# Minibinder variants against a Bacillus toyonensis YncE family protein

Target, a YncE family protein from Bacillus toyonensis: MDLNIGNIVAEHPTSSDYPNIIQISLLDEFAYVTGEFPGSGTALIVIELSTFHEVGTIFTGAYYNSFLSLSPNQPVALLGDKATNEINIINTVQQLSTGTISVISPIDAAFTPDGKYLYIAQPEQNTVTILNSFDYTVNTVVTVGASPKSVAI

Starting minibinder: SKKLTKPVTITLTAADPDKIKDVKKAEELMDDFKKDQRKNLENMIKNGVSVDEIQANVDRLAPKFIPRLKRDLGGAITVTSLPVEFEVQ

Backbone model:
């Protein structure tokens, strides 16, 4: 496996079986993998890359996960749940869910490289919503001519 | 050692009592759920999260689990409380 740092890939989940999404932390220390746990919902599984051992599991209450995005400069992972209209906020150092962002049908999101903004694709609204990453307040809502399916920056 | 002042309790109500024909599957699901919640708590303790923050996290997440358990259980089954004890050093 090539463990290059900082590869952020925006992907569309498949329509079946809530596929596992994998992201690699800055500095190639950890892989974060989504996993489904019956009754408990989706958890973020933390794998230490030096050992390939699971070193943590973070339960979020999410059930249908659209995306996983890592902040480029803060210990934050975002786990989108289009079924509940939420983005779950995860502190990756403390390994706990700290709250949610309420957004309608978030199918994908990405941080800007400087970490200042979060772009959220909302195809049912024909919008891309831009949040301030510091406090997740709305900065701008952009109406687009077609349903956005992914965000890559 | 420090105990939580209250057990964590997940209360399920019957959506359709006539569907309780899969009691064994429901018990297995609840056992798995309890194991997952213990793992979640142990992880937070290991990472130095305070008792108050753990309780706040549990309180915020508990309402999210109920609809999923209800769906996966095929009908409500009485769920015993999930009392958790852990050491705080």

All structures and effects on binding here are computed predictions, not measurements.

Variant 1. K46Y is predicted to bind about as well as the starting design, which remains the current lead. Binder Lys46, in helix 1, hydrogen-bonds to the backbone of target Val55, whereas tyrosine finds no lasting contact. The lysine's bond appears dispensable.

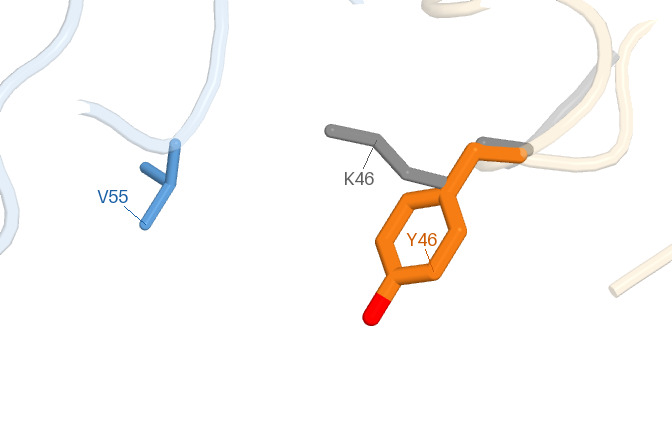
K46Y beside target Val55, with the old side chain gray, the new one orange and the target blue. Only one of the repeated predictions is pictured each time, with dashes for its possible hydrogen bonds; the description keeps to bonds found in a majority of the models.

Variant 2. D36V is expected to weaken binding and is dropped. Binder Asp36, in helix 1, lies against target Phe37, Ser40 and Phe59 and hydrogen-bonds to that serine. Valine cannot be placed reliably, so any explanation is tentative, but its branched, nonpolar side chain may suit this partly polar site poorly.

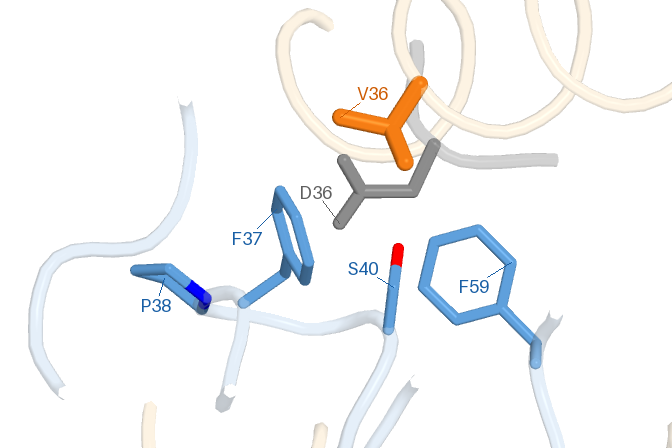
D36V with target Phe37, Pro38, Ser40 and Phe59.

Variant 3. The predicted effect of N40Q/N57Q is unfavorable, and the pair is not kept. Binder Gln40 (helix 1) and Gln57 (helix 2) preserve the asparagines' bonds to the backbones of target Phe59 and Ser97, respectively. However, binder Asn43 loses its bond to the target Thr57 backbone. The longer amides may disturb the fit nearby, though neither can be blamed alone.

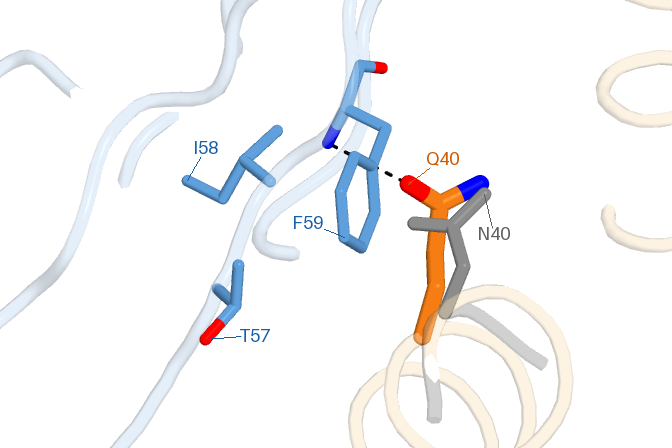
N40Q with target Thr57, Ile58 and Phe59.

Variant 4. R68I gives a large increase in predicted binding and becomes the current lead. Binder Arg68, in helix 2, rests only against target Tyr63. Isoleucine keeps that contact and adds target Gly39, Ser40, Gly41 and Gly61, while binder Arg71 gains a bond to the target Tyr63 backbone. Glycines leave the backbone exposed, and a compact hydrophobic group probably covers it better than a long, charged one.

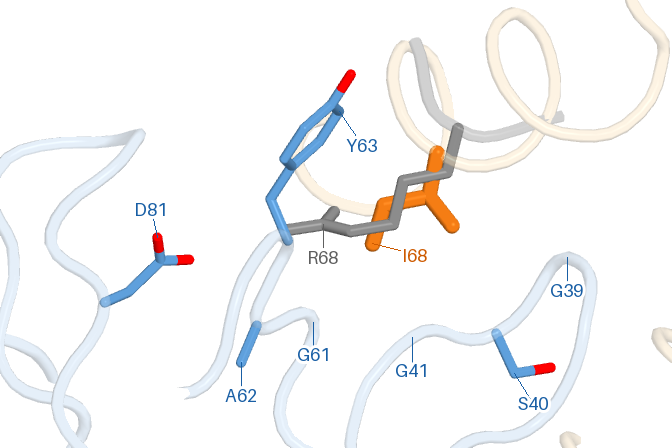
R68I with target Gly39, Ser40, Gly41, Gly61 and Tyr63.

Variant 5. Under R60Q/L61M, the modelled interface is neither stronger nor weaker, and the current lead stands. In helix 2, binder Arg60 hydrogen-bonds to target Ser97 and lies along Ser97 to Gly99; glutamine only grazes that strand. Binder Met61 keeps leucine's contact with target Thr60 and adds Ser97. The changes may offset each other, or both may matter little.

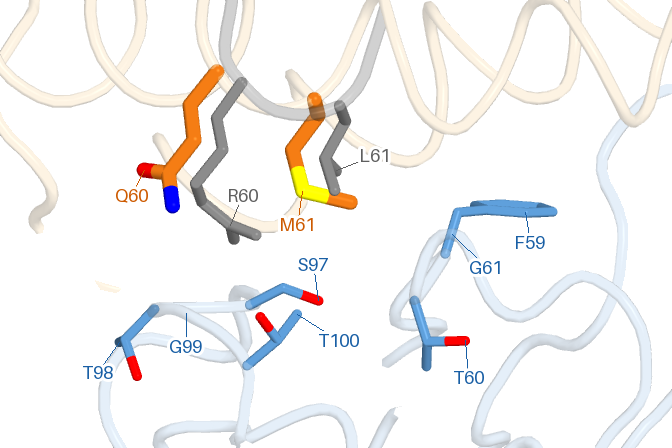
R60Q/L61M with target Thr60, Ser97, Thr98 and Gly99.

Variant 6. Compared with the current lead, I68F gives looser predicted binding, so isoleucine stays. Phenylalanine covers much the same patch but misses target Gly61. Despite new hydrogen bonds elsewhere, binder Asp36 loses its hold on target Phe37 and Ser40. The ring may be too bulky to sit here without displacing its neighbors.

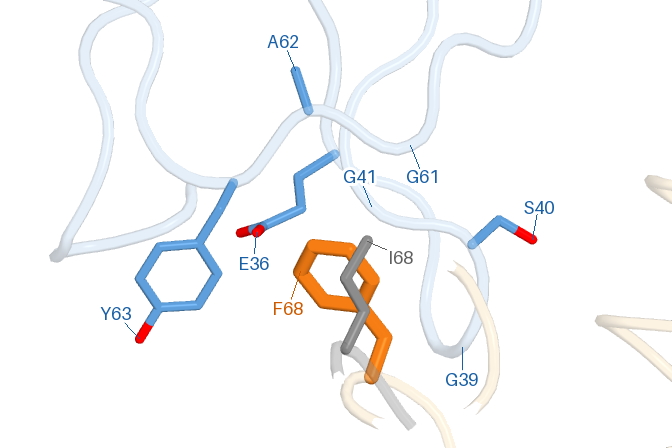
I68F with target Gly39, Ser40, Gly41, Gly61 and Tyr63.

Variant 7. N47H is expected to leave binding about unchanged and is not adopted. Binder Asn47, late in helix 1, touches target Gln94 and Gln95. Histidine does likewise and adds a hydrogen bond to Gln95, while binder Lys64 loses its bond to target Asn88. The exchange brings no evident benefit.

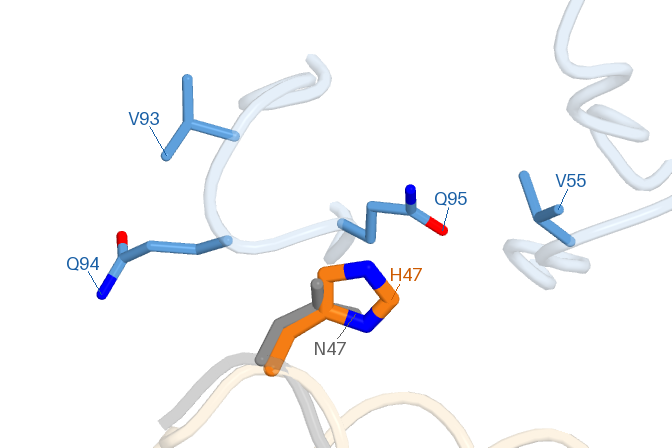
N47H with target Gln94 and Gln95.

Variant 8. The computed effect of L69A is neutral, and leucine is retained. Binder Leu69, in helix 2, sits against target Gly39, which alanine scarcely reaches. Binder Arg71 gains a bond to target Tyr18, and binder Asp72 meets target Pro38. Bulk at position 69 seems unnecessary.

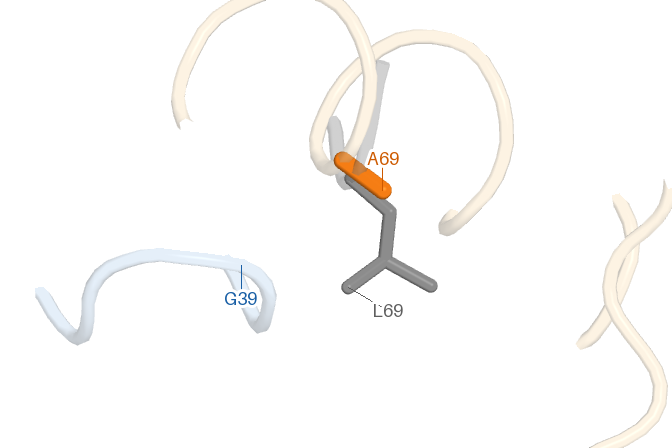
L69A with target Gly39.

Variant 9. D36S/L69W makes no clear difference to predicted binding and is set aside. Binder Ser36 keeps only the contact with target Phe59, but binder Gln37 takes over hydrogen bonding to target Ser40. Binder Trp69 adds a bond to the target Gly39 backbone. Such gains may mask a cost of serine, which is not tested alone.

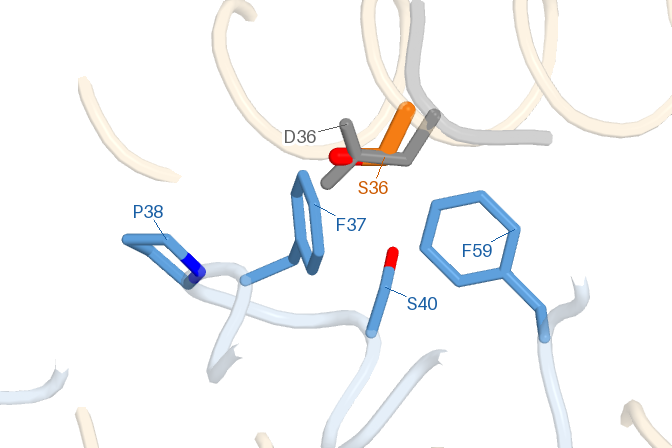
D36S with target Phe37, Pro38, Ser40 and Phe59.

Variant 10. Under D72N, the interface is predicted to be about as strong as before, so aspartate stays. Binder Asp72, in helix 2, touches target Gly39 and bonds to its backbone. Asparagine bonds to the target Pro38 backbone instead, plausibly because an amide can donate a hydrogen bond to a carbonyl. Binder Ile68 also loses contact with target Ser40 and Gly61, without apparent penalty.

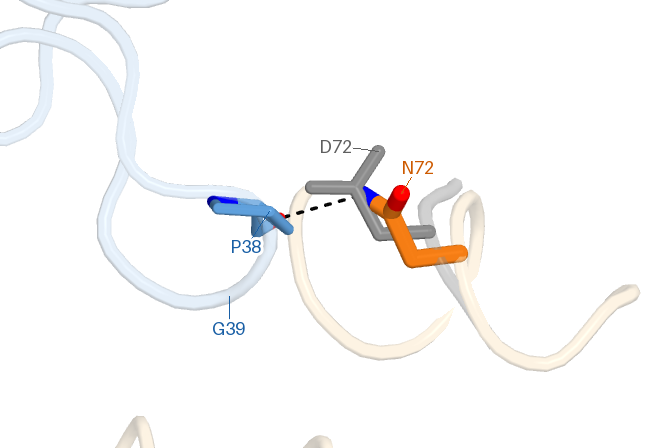
D72N with target Pro38 and Gly39.

Variant 11. N40S/I68R produces looser modelled binding than the current lead and is discarded. Serine at binder position 40 still touches target Phe59 but lacks asparagine's bond to its backbone. Binder Arg68 bonds to the target Ala62 backbone while giving up target Ser40 and Gly61. Variant 4 suggests that arginine contributes to the decline; serine's share is unknown.

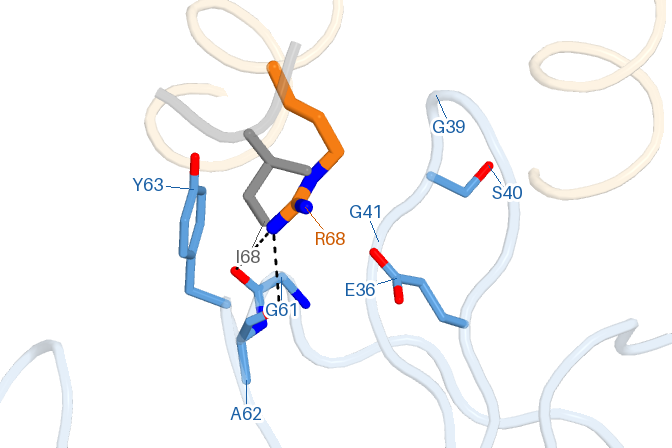
I68R with target Gly39, Ser40, Gly41, Gly61, Ala62 and Tyr63.

Variant 12. R60Y/P67V is expected to leave binding much the same and is not carried forward. Binder Tyr60 stays on the strand that arginine occupies, trading bonds to target Ser97 for a bond to the Gly99 backbone. Binder Val67, in helix 2, touches target Tyr63 as proline does. Both replacements seem to fill roughly the old roles.

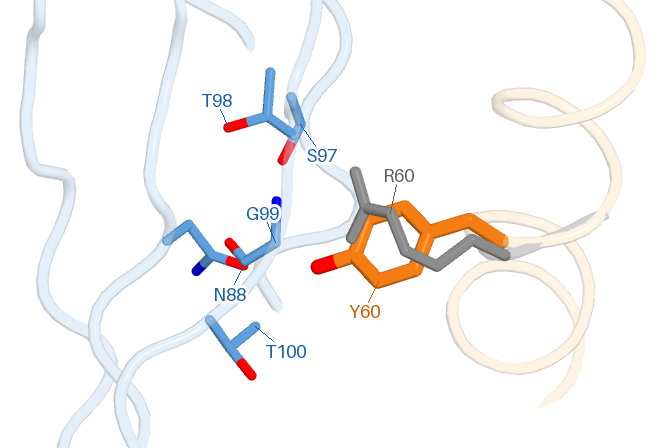
R60Y with target Ser97, Thr98 and Gly99.

Variant 13. The predicted effect of L61F is negligible, and the current lead holds. Binder Leu61 touches target Thr60, whereas phenylalanine lies along target Ser97, Thr98 and Gly99. Neighboring binder Arg60 switches its hydrogen bonding from target Ser97 to the Thr98 backbone, suggesting that this strand accepts several arrangements.

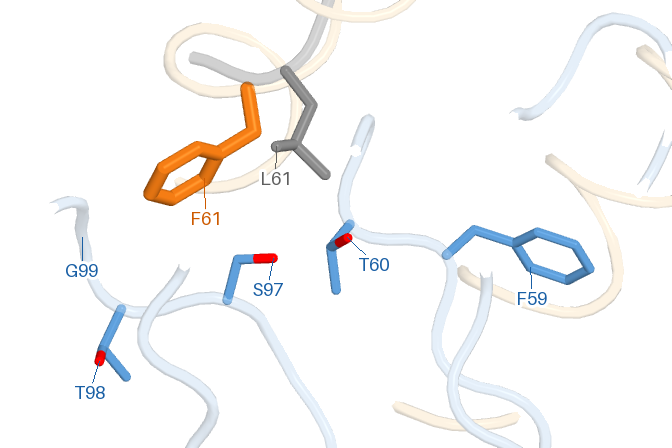
L61F with target Thr60, Ser97, Thr98 and Gly99.

Variant 14. N47Y brings no appreciable shift in computed binding and is not kept. Binder Tyr47 retains target Gln95, leaves Gln94 and reaches the Val55 backbone with a hydrogen bond. An aromatic ring with a polar tip is apparently tolerated here.

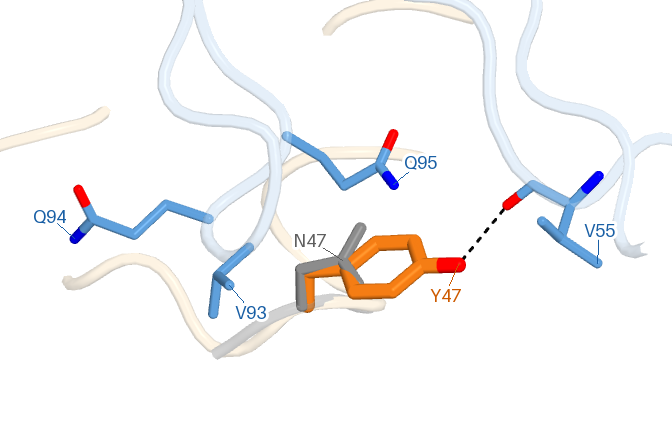
N47Y with target Val55, Gln94 and Gln95.

Variant 15. Under L61S, predicted interface strength stays about level, and leucine remains. Binder Ser61 loses the contact with target Thr60 and makes no stable replacement, while binder Phe65 picks up target Phe59. Together with the methionine and phenylalanine variants, this suggests that position 61 contributes little.

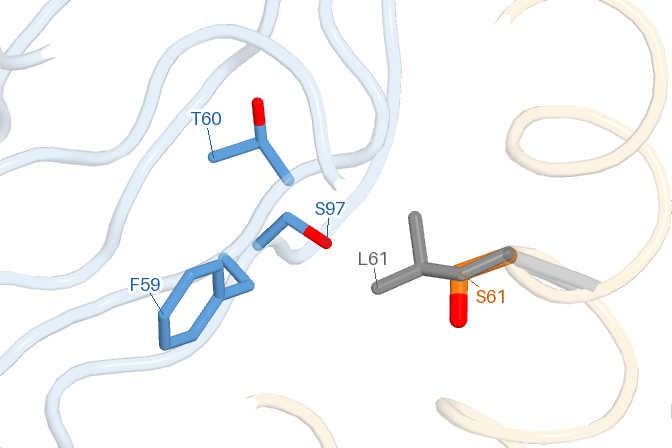
L61S with target Phe59, Thr60 and Ser97.

Variant 16. D36N/P83N produces tighter predicted binding than the current lead and replaces it. Binder Asn36 still bonds to target Ser40 and touches Phe59, though no longer Phe37. Binder position 83, in strand 2, has no persistent target contact before or after. Elsewhere, binder Asn57 gains a bond to the target Ser97 side chain. A neutral amide may be easier to bury beside phenylalanine than a carboxylate, but neither change is isolated.

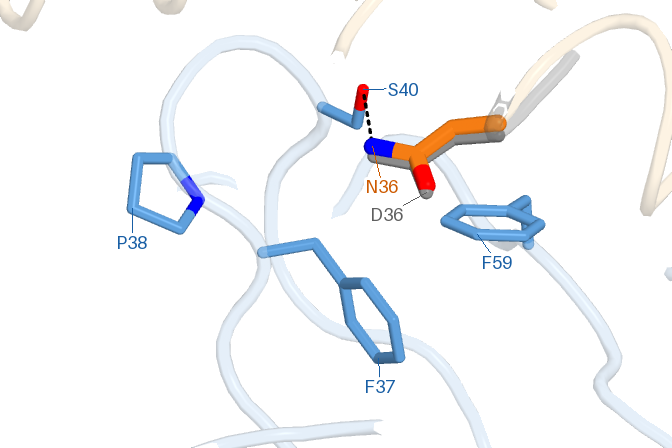
D36N with target Phe37, Pro38, Ser40 and Phe59.

Variant 17. D72E is expected to strengthen binding and joins the current lead. Binder Glu72 keeps the bond to the target Gly39 backbone without aspartate's close packing against Pro38 and Gly39. Binder Asp32 now meets target Pro38, and binder Asn36 touches target Phe37 and bonds to the Pro38 backbone. Glutamate's extra reach may let helix 1 settle against this loop.

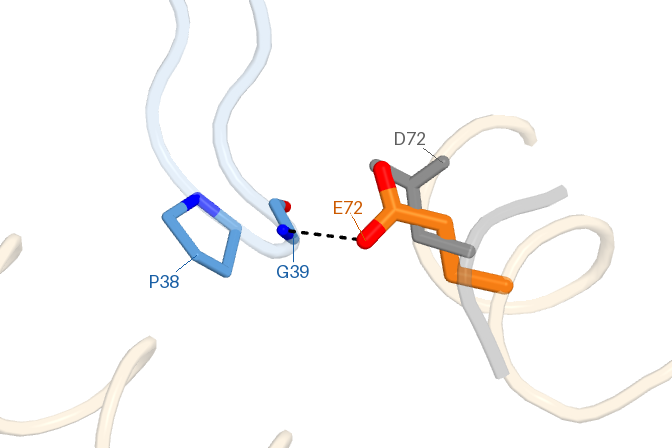
D72E with target Pro38 and Gly39.

Variant 18. The predicted effect of N47W is strongly unfavorable, and asparagine is kept. Binder Trp47 retains target Gln95 and exchanges Gln94 for Phe30. Binder Val49 also loses target Gln94, binder Asn43 moves its bond from the target Gln95 side chain to its backbone, and binder Phe33 leaves target Gly39. Since histidine and tyrosine are tolerated in an earlier lead, the larger indole may be shifting helix 1.

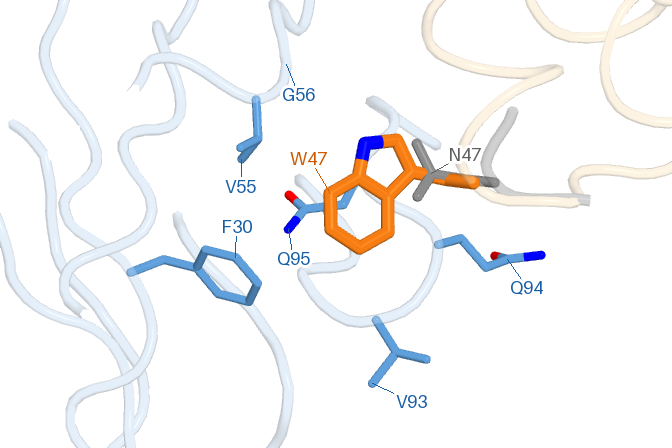
N47W with target Phe30, Gln94 and Gln95.

The best design is variant 17, which carries D36N/R68I/D72E/P83N. It is predicted to bind far better than the starting design, and its interface is modelled with confidence.

Final sequence: SKKLTKPVTITLTAADPDKIKDVKKAEELMDDFKKNQRKNLENMIKNGVSVDEIQANVDRLAPKFIPILKRELGGAITVTSLNVEFEVQ

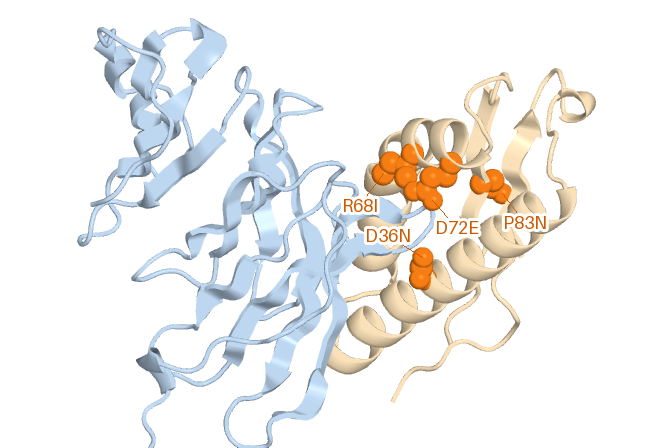
The final complex, with the target pale blue, the binder pale orange and the side chains of D36N/R68I/D72E/P83N as orange spheres.

The predictions favor two binder helices fitted closely around target Phe37 to Gly41 and Phe59 to Tyr63. The clearest preference is for a compact hydrophobic residue at binder position 68, where isoleucine outperforms arginine and phenylalanine. Position 72 favors glutamate reaching the target Gly39 backbone. Position 36 appears to suit a small polar residue beside target Ser40 and Phe59, with asparagine doing best, although only tested alongside P83N.

Along the neighboring target strands, the favored design keeps short amides at binder positions 40, 43 and 57. It also has salt bridges from binder Lys39 and Lys64 to target Glu54 and Glu86, respectively, whose importance is untested. Binder positions 46, 60, 61, 67 and 69 accept the replacements tried without predicted gain, and an added hydrogen bond does not by itself signal improvement. The predictions argue against valine at 36, lengthening 40 and 57 together, arginine or phenylalanine at 68, and especially tryptophan at 47.